Designing a nanobody against CutA

The target is CutA, a bacterial divalent-cation tolerance protein.

Target sequence: MAQPLTLCLTTEASEAQAEALAQALVERGLAACVALTPMRSLYRWRGTLERSQEVQLLIKTSPSRLAELEAAVRQLHSYDTPEWIHWPAEASAAYGAWVAEGCS

Starting nanobody: QVQLVESGGGVVQAGGSLRLSCAASGSSEDINRLAWYRQAPGNVRRLVAAIKVRTNAENYEDSVRGRFTISRDNAENTVSLQMNSLKPEDTAIYYCNVIRAKYGFRPGDASWGQGTQVTVSS

Backbone model:
Amino acid sequence: MAQPLTLCLTTEASEAQAEALAQALVERGLAACVALTPMRSLYRWRGTLERSQEVQLLIKTSPSRLAELEAAVRQLHSYDTPEWIHWPAEASAAYGAWVAEGCS
Amino acid sequence: QVQLVESGGGVVQAGGSLRLSCAASGSSEDINRLAWYRQAPGNVRRLVAAIKVRTNAENYEDSVRGRFTISRDNAENTVSLQMNSLKPEDTAIYYCNVIRAKYGFRPGDASWGQGTQVTVSS
Repeated sequence: MAQPLTLCLTTEASEAQAEALAQALVERGLAACVALTPMRSLYRWRGTLERSQEVQLLIKTSPSRLAELEAAVRQLHSYDTPEWIHWPAEASAAYGAWVAEGCS
Repeated sequence: QVQLVESGGGVVQAGGSLRLSCAASGSSEDINRLAWYRQAPGNVRRLVAAIKVRTNAENYEDSVRGRFTISRDNAENTVSLQMNSLKPEDTAIYYCNVIRAKYGFRPGDASWGQGTQVTVSS
């Protein structure tokens, strides 16, 4: 039986900042799990190709907590305009129930 | 590259006050945000207070709101954290942090200090 959840992506400037954000979100019950992945980003900025090292956060939350989660990320995130991408997903029944419990 | 040096930590009795300072030197252009984080034993770093350079907006962790005040001094290139009404649970290593980035959607480049210990005795 599929269970709905919401996945969100953002990035932080360092492992320490990513861990700090992830811990705050889980402690507040706004995410059941946050997966952290070091990554390299390439992007164009005013005609110049730039490169950065970042840490991606994949946030697993319930659909009902998305608005509050977004507000907390805006408060806590170190960037001025952070990446914020989210989409609905289907989870297995057991995993989805676990996510819902973590966000209650 | 920004170099950060913290000072002002120490041992203080509950109810007391401390003022932490962080001097930023080197390539301090494009600093977008200055912040203090803290790390208690066995935990990860947590945001305590931040100030955004463009807007001067201040942000505080709920547990310190009303007790701690972040401020910056552009002339001396410093950021400070005034900590009043200290509690034993404020015991931690405090880290100065800056984010360098131009405006907009650019990823930030983080710099960290080495940390200064604050110990609050009950």

The site spans a helical face including target Q17 and E27, strands bearing Y43 and W45, and a helix end and loop running from R74 to T81. Numbering is sequential along each chain, not by an antibody scheme. All structures and binding effects here are computed, not measured. Each design modifies the baseline, the best binder so far, and every substitution is in the binder.

Is Y103E with G108P predicted to enhance binding? No, it is about unaltered. These CDR3 positions originally only graze the target. E103 now packs on target W45 and forms a salt bridge with target R46, while P108 rests on target Y79. The contacts do not explain why this brings no gain, and the baseline stays.

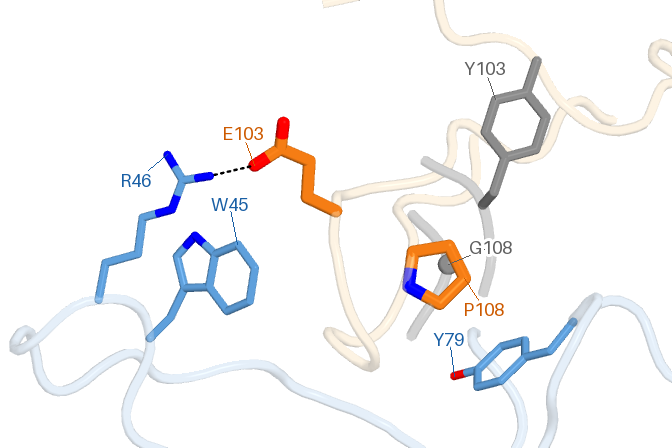
Y103E and G108P near target W45, R46 and Y79, with old side chains gray, new ones orange and target residues blue. Throughout, dashed lines are the polar contacts of just the one model drawn; the discussion ignores those that don't recur across predictions.

Does N97R with I99T represent a predicted improvement? No, a large regression. In the baseline's CDR3, N97 hydrogen-bonds to target Q17 and I99 packs on target S78. The variant has no reliable pose. Arginine may be too long to replace the small amide, or threonine may pack less well.

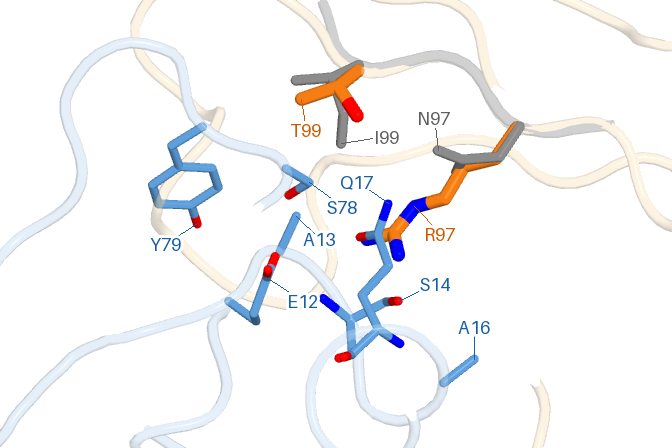
I99T and N97R near target Q17 and S78.

Do I99N, G104P and A110N leave predicted affinity intact? Yes, roughly intact. In CDR3, N99 swaps packing for hydrogen bonds to target Q17 and S78, P104 packs on target W45, and N110 adds a bond to Q17. However, binder R106 loses its salt bridge to target E50, and binder Y37 leaves Q17. Gains and losses may cancel, and nothing is carried forward.

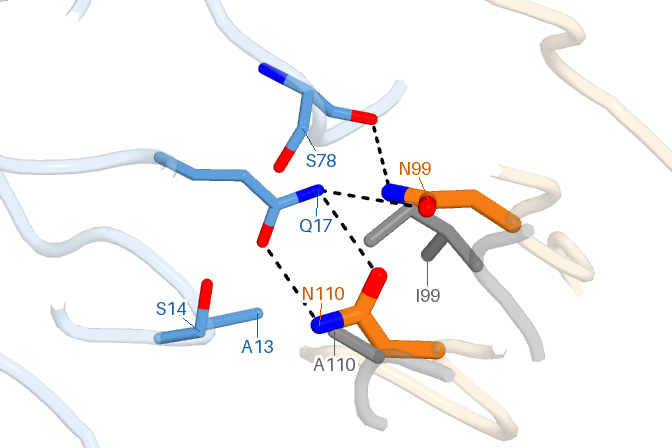
I99N and A110N near target A13, Q17 and S78.

Would N32Y, Y103H and R106D be a gain or a loss for predicted binding? A large loss, with no dependable pose. N32, in CDR1, and Y103 make only glancing contact, but R106 lies against target Y43 and W45 and pairs with target E50. Aspartate there would shorten the side chain and bring like charges together, a plausible cause.

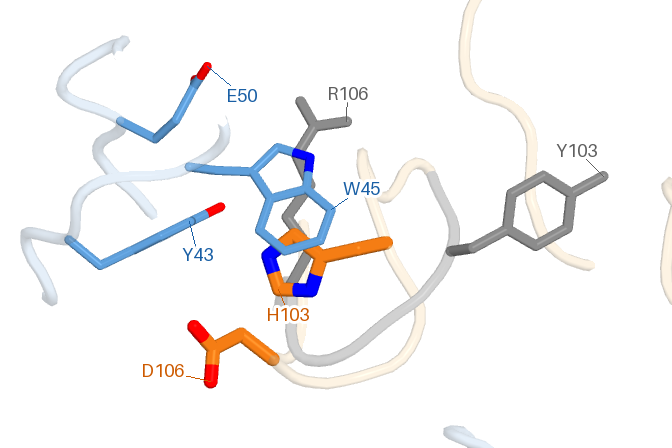
R106D and Y103H near target Y43, W45 and E50.

Put plainly, does G108M with A110T help or harm modelled binding? It harms it greatly. G108 skims target A13 and Y79, and A110 packs on A13. Methionine or branched threonine might crowd this stretch, though the variant's placement is too uncertain to tell.

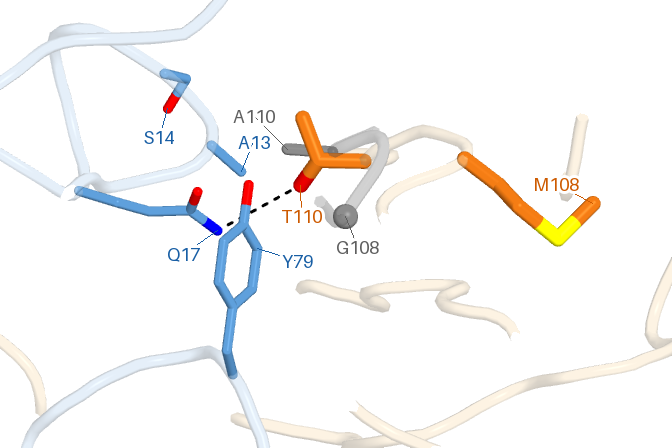
A110T and G108M near target A13, Q17 and Y79.

Is N32R with R106F a predicted upgrade? No, a downgrade. Arginine could in principle pair with target D80, and phenylalanine could lie against target Y43 and W45, but no convincing complex emerges. Losing R106's salt bridge to target E50 may contribute.

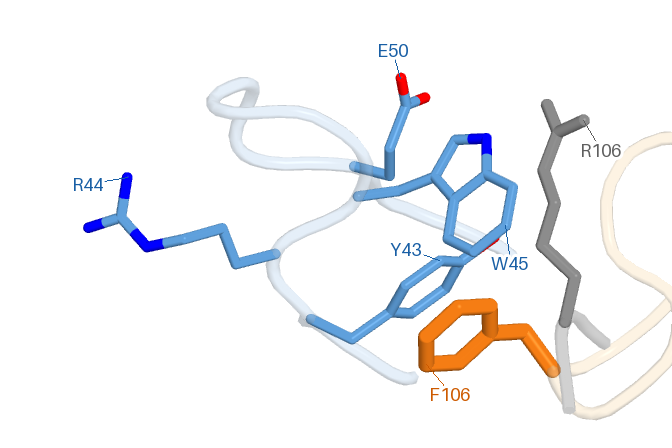
R106F near target Y43, W45 and E50.

Is N59S with G108D expected to enhance binding? No, it reduces it sharply, leaving the pose unresolved. N59, in CDR2, hydrogen-bonds to the side chain and backbone of target Q75, which shorter serine may not reach. Aspartate also puts charge where glycine skirts target A13 and Y79.

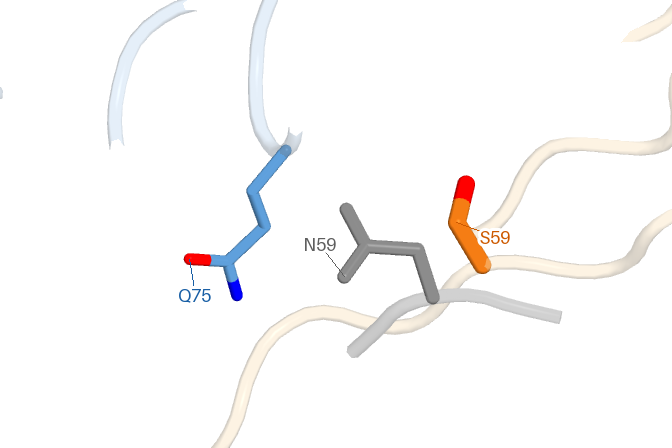
N59S near target Q75.

Does N97I with G108S improve predicted binding? No, it is a large regression, without a trustworthy pose. Isoleucine cannot supply N97's hydrogen bond to target Q17, and serine may restrict a loop shape that glycine allows. Either could be responsible.

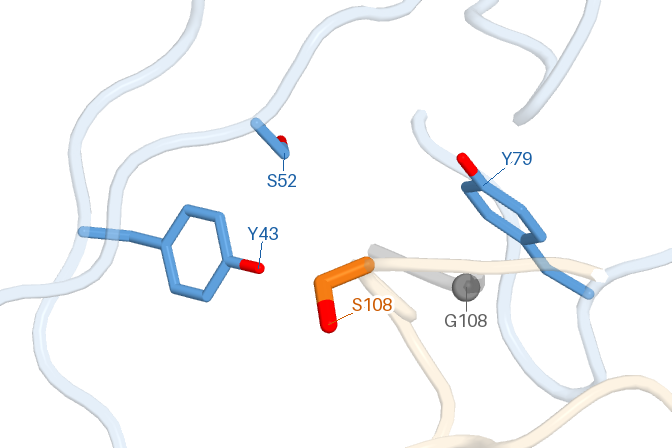
G108S near target Y43, S52 and Y79.

Do I99Y, G104H and P107Y leave modelled affinity intact? No, it drops. Baseline I99 packs on target S78, G104 brushes target D80 and T81, and P107 sits against target Y43 and E54. Adding aromatic bulk throughout CDR3 may overfill the interface, though no firm pose confirms this.

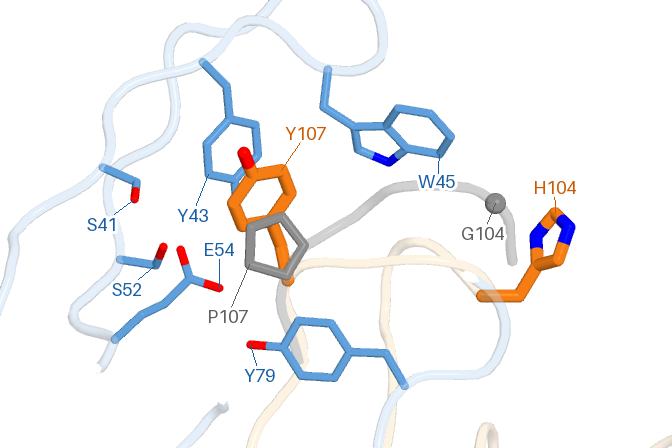
P107Y and G104H near target Y43, W45, E54 and Y79.

Would N32S with G108A be a predicted gain or loss? Neither one. S32 grazes target D80 just as asparagine does, and A108 makes no lasting contact. Binder K102 no longer sits near the like-charged target R46, without evident benefit. These small side chains seem tolerated, and the baseline stands.

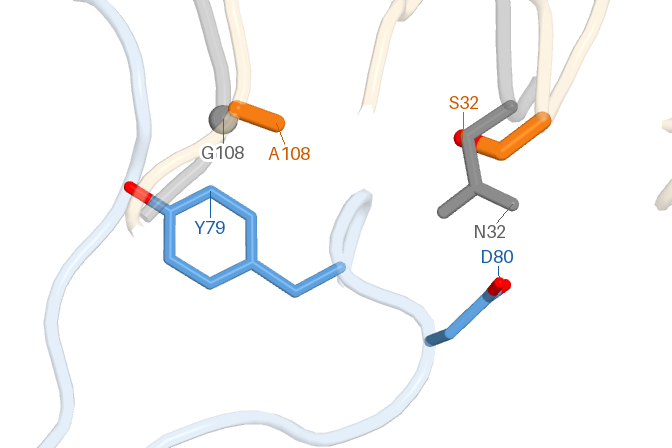
G108A and N32S near target Y79 and D80.

Does F105Y with G108D help or harm predicted binding? It harms it, and the pose becomes uncertain. F105, in CDR3, packs on target T81, and tyrosine adds a hydroxyl there. G108D also features in an earlier loss, which casts suspicion on the aspartate without clearing the tyrosine.

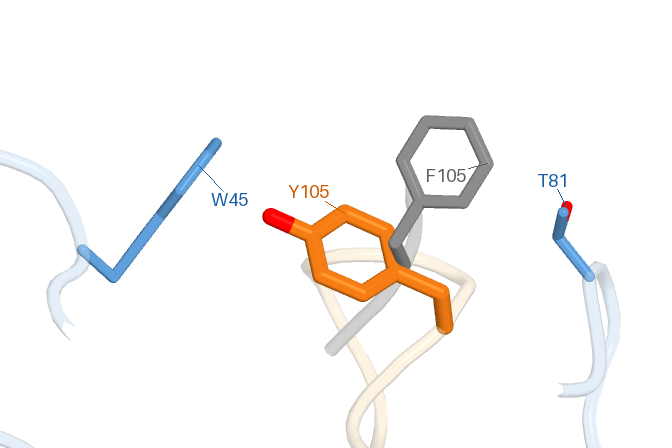
F105Y near target W45 and T81.

Is N97K with R106K an upgrade in modelled binding? No, a steep downgrade, with no credible pose. K97 replaces the amide that bonds to target Q17. K106 keeps its charge but lacks arginine's flat guanidinium group, which suits aromatic neighbours like target Y43 and W45. Charge alone may not suffice, although the change at 97 could account for everything.

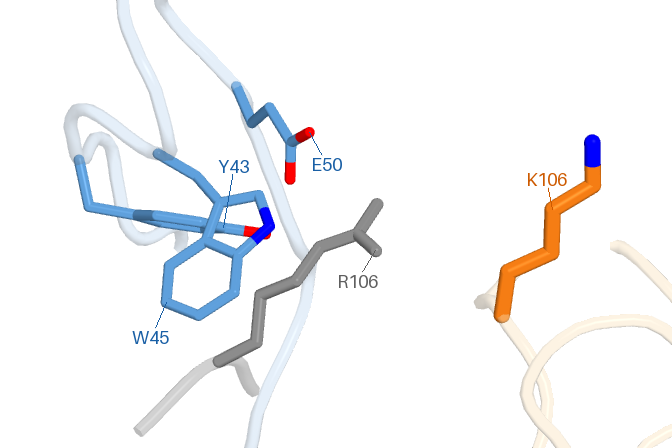
R106K near target Y43, W45 and E50.

Are N97F, G104D and A110R predicted to enhance binding? No, they greatly reduce it, and no reliable pose forms. Phenylalanine forfeits the bond to target Q17, aspartate brings negative charge near target D80, and arginine is bulky for the spot beside target A13. Every replacement of N97 accompanies a large loss, suggesting that it matters, though none is tested alone.

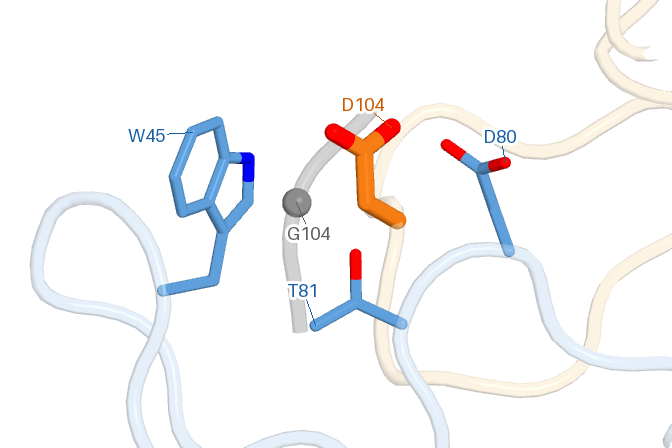
G104D near target W45, D80 and T81.

Do N32S, G104P and A110N represent a predicted improvement? Yes, a large one, and this becomes the baseline. S32 still only grazes target D80. P104 packs on target W45, as glycine does not, and may stiffen CDR3. N110 keeps alanine's contact with target A13 and adds a hydrogen bond to target Q17. Binder K52 gains bonds to the backbone of target H77 and Y79, while binder R106 leaves W45 and switches its salt bridge from target E50 to E54.

The same P104 and N110 bring no gain alongside I99N, so keeping I99, adding S32, or both appear to matter.

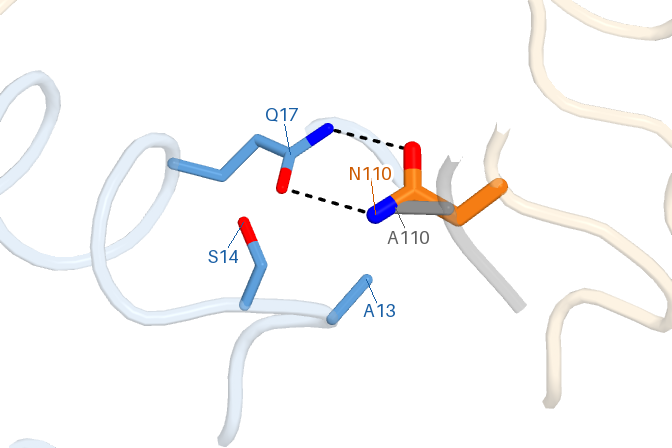
A110N near target A13, S14 and Q17.

Does R33M with K52N leave predicted affinity intact? No, it drops. M33, in CDR1, packs on target S78 as arginine does. In CDR2, K52 bonds to the backbone of target R74, H77 and Y79, whereas N52 reaches that of Q75 and H77. The pose shifts, breaking the salt bridges from binder R46 to target E27 and binder R106 to target E54. Lysine's reach and charge probably suit the exposed carbonyls at this helix end, though R33M may share the blame.

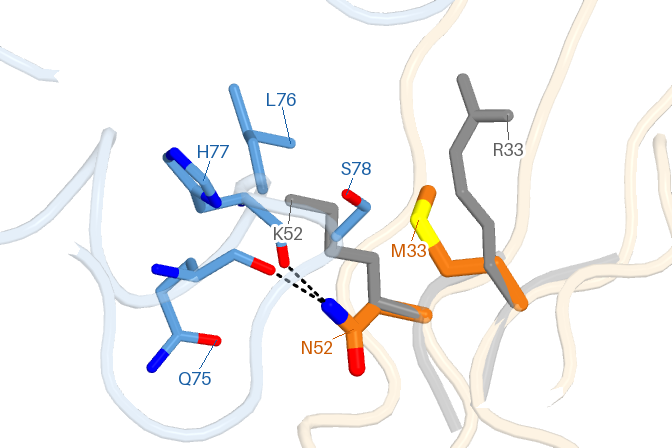
K52N and R33M near target Q75, L76, H77 and S78.

Would R54E, F105D and N110T be a gain or a loss in predicted binding? A large loss, with the pose in doubt. R54E, in CDR2, puts an acid near target D80, F105D removes the ring that packs on target T81, and N110T replaces the amide bonded to target Q17. Any of these could contribute.

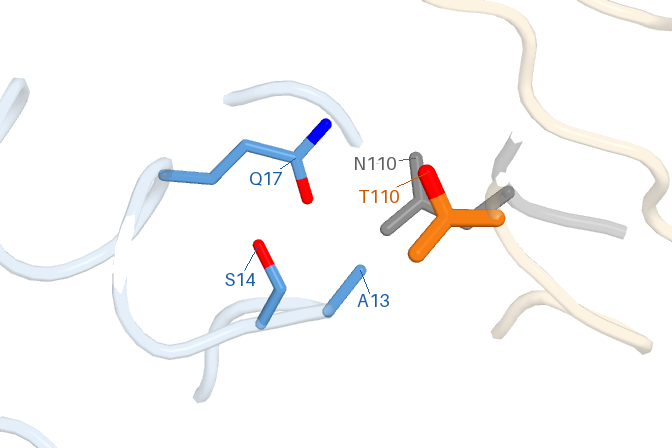
N110T near target A13, S14 and Q17.

Does T55K with D109S help or harm modelled binding? It helps, and both join the baseline. In CDR2, T55 has no stable contact, whereas the longer K55 packs on target D80. Position 109, in CDR3, stays clear of the target either way, and binder Y103 gains packing on target Y43. Both substitutions make the binder more positive, which may suit the site's acidic residues.

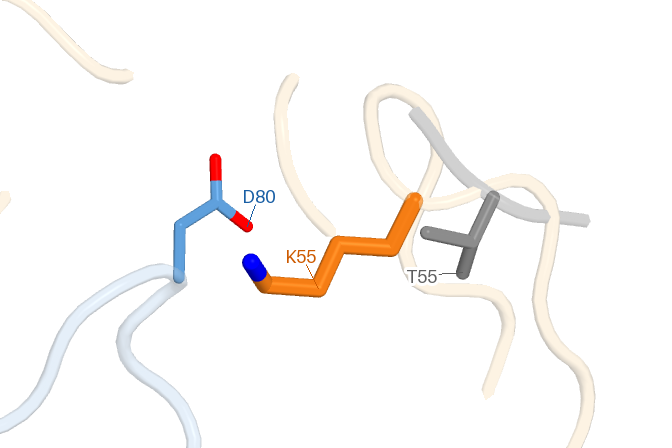
T55K near target D80.

Is Y103N with P107A a predicted upgrade? Yes, an upgrade, and both are kept. In this baseline, Y103 packs on target Y43, W45 and E50 and hydrogen-bonds to E50, while N103 retains only W45. A107 rests on target Y79, as proline does. Despite the lost contacts, binder P104 gains a backbone-to-backbone hydrogen bond with target T81, so smaller side chains may let the loop settle more favorably.

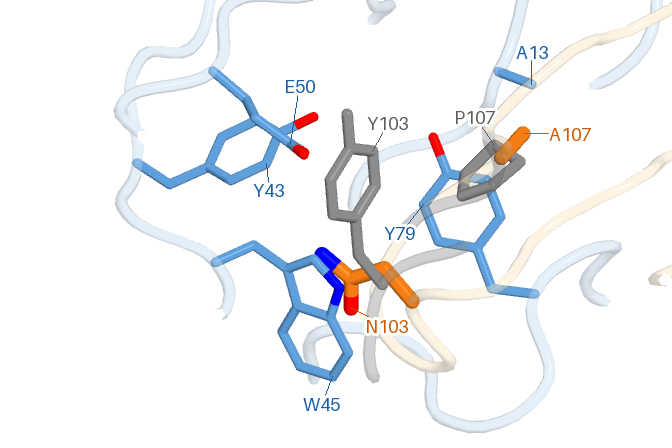
Y103N and P107A near target Y43, W45, E50 and Y79.

That design is the best overall, with a confidently modelled interface and far better predicted binding than the start. It carries N32S, T55K, Y103N, G104P, P107A, D109S and A110N.

Final nanobody: QVQLVESGGGVVQAGGSLRLSCAASGSSEDISRLAWYRQAPGNVRRLVAAIKVRKNAENYEDSVRGRFTISRDNAENTVSLQMNSLKPEDTAIYYCNVIRAKNPFRAGSNSWGQGTQVTVSS

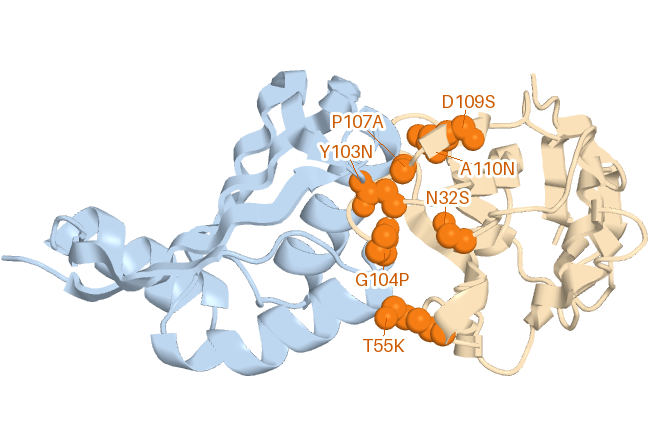
The final complex, with the target pale blue, the binder pale orange and side chains that differ from the start as orange spheres.

So what does CutA want from a binder? The predictions favor small amides at binder positions 97 and 110 for hydrogen bonds to target Q17, with isoleucine at 99 against target S78. Around target W45, they favor asparagine at 103, proline at 104 and phenylalanine at 105, the last two also engaging target T81. Arginine at 106 combines packing on target Y43 with a salt bridge to target E54, and alanine at 107 is enough to meet target Y79.

Along target R74 to D80, the models prefer long, positive side chains: binder R33, K52 and K55 bond to the backbone, and binder R54 pairs with D80. The binder's framework covers the helical face, with Y37, V44 and W112 packing against it and R46 pairing with target E27.

The predictions argue against replacing binder N97, K52 or R106, placing acids near target D80, and putting aspartate or methionine at binder position 108. Because the substitutions all come in groups, these preferences are inferences, and extra contacts alone do not guarantee better predicted binding.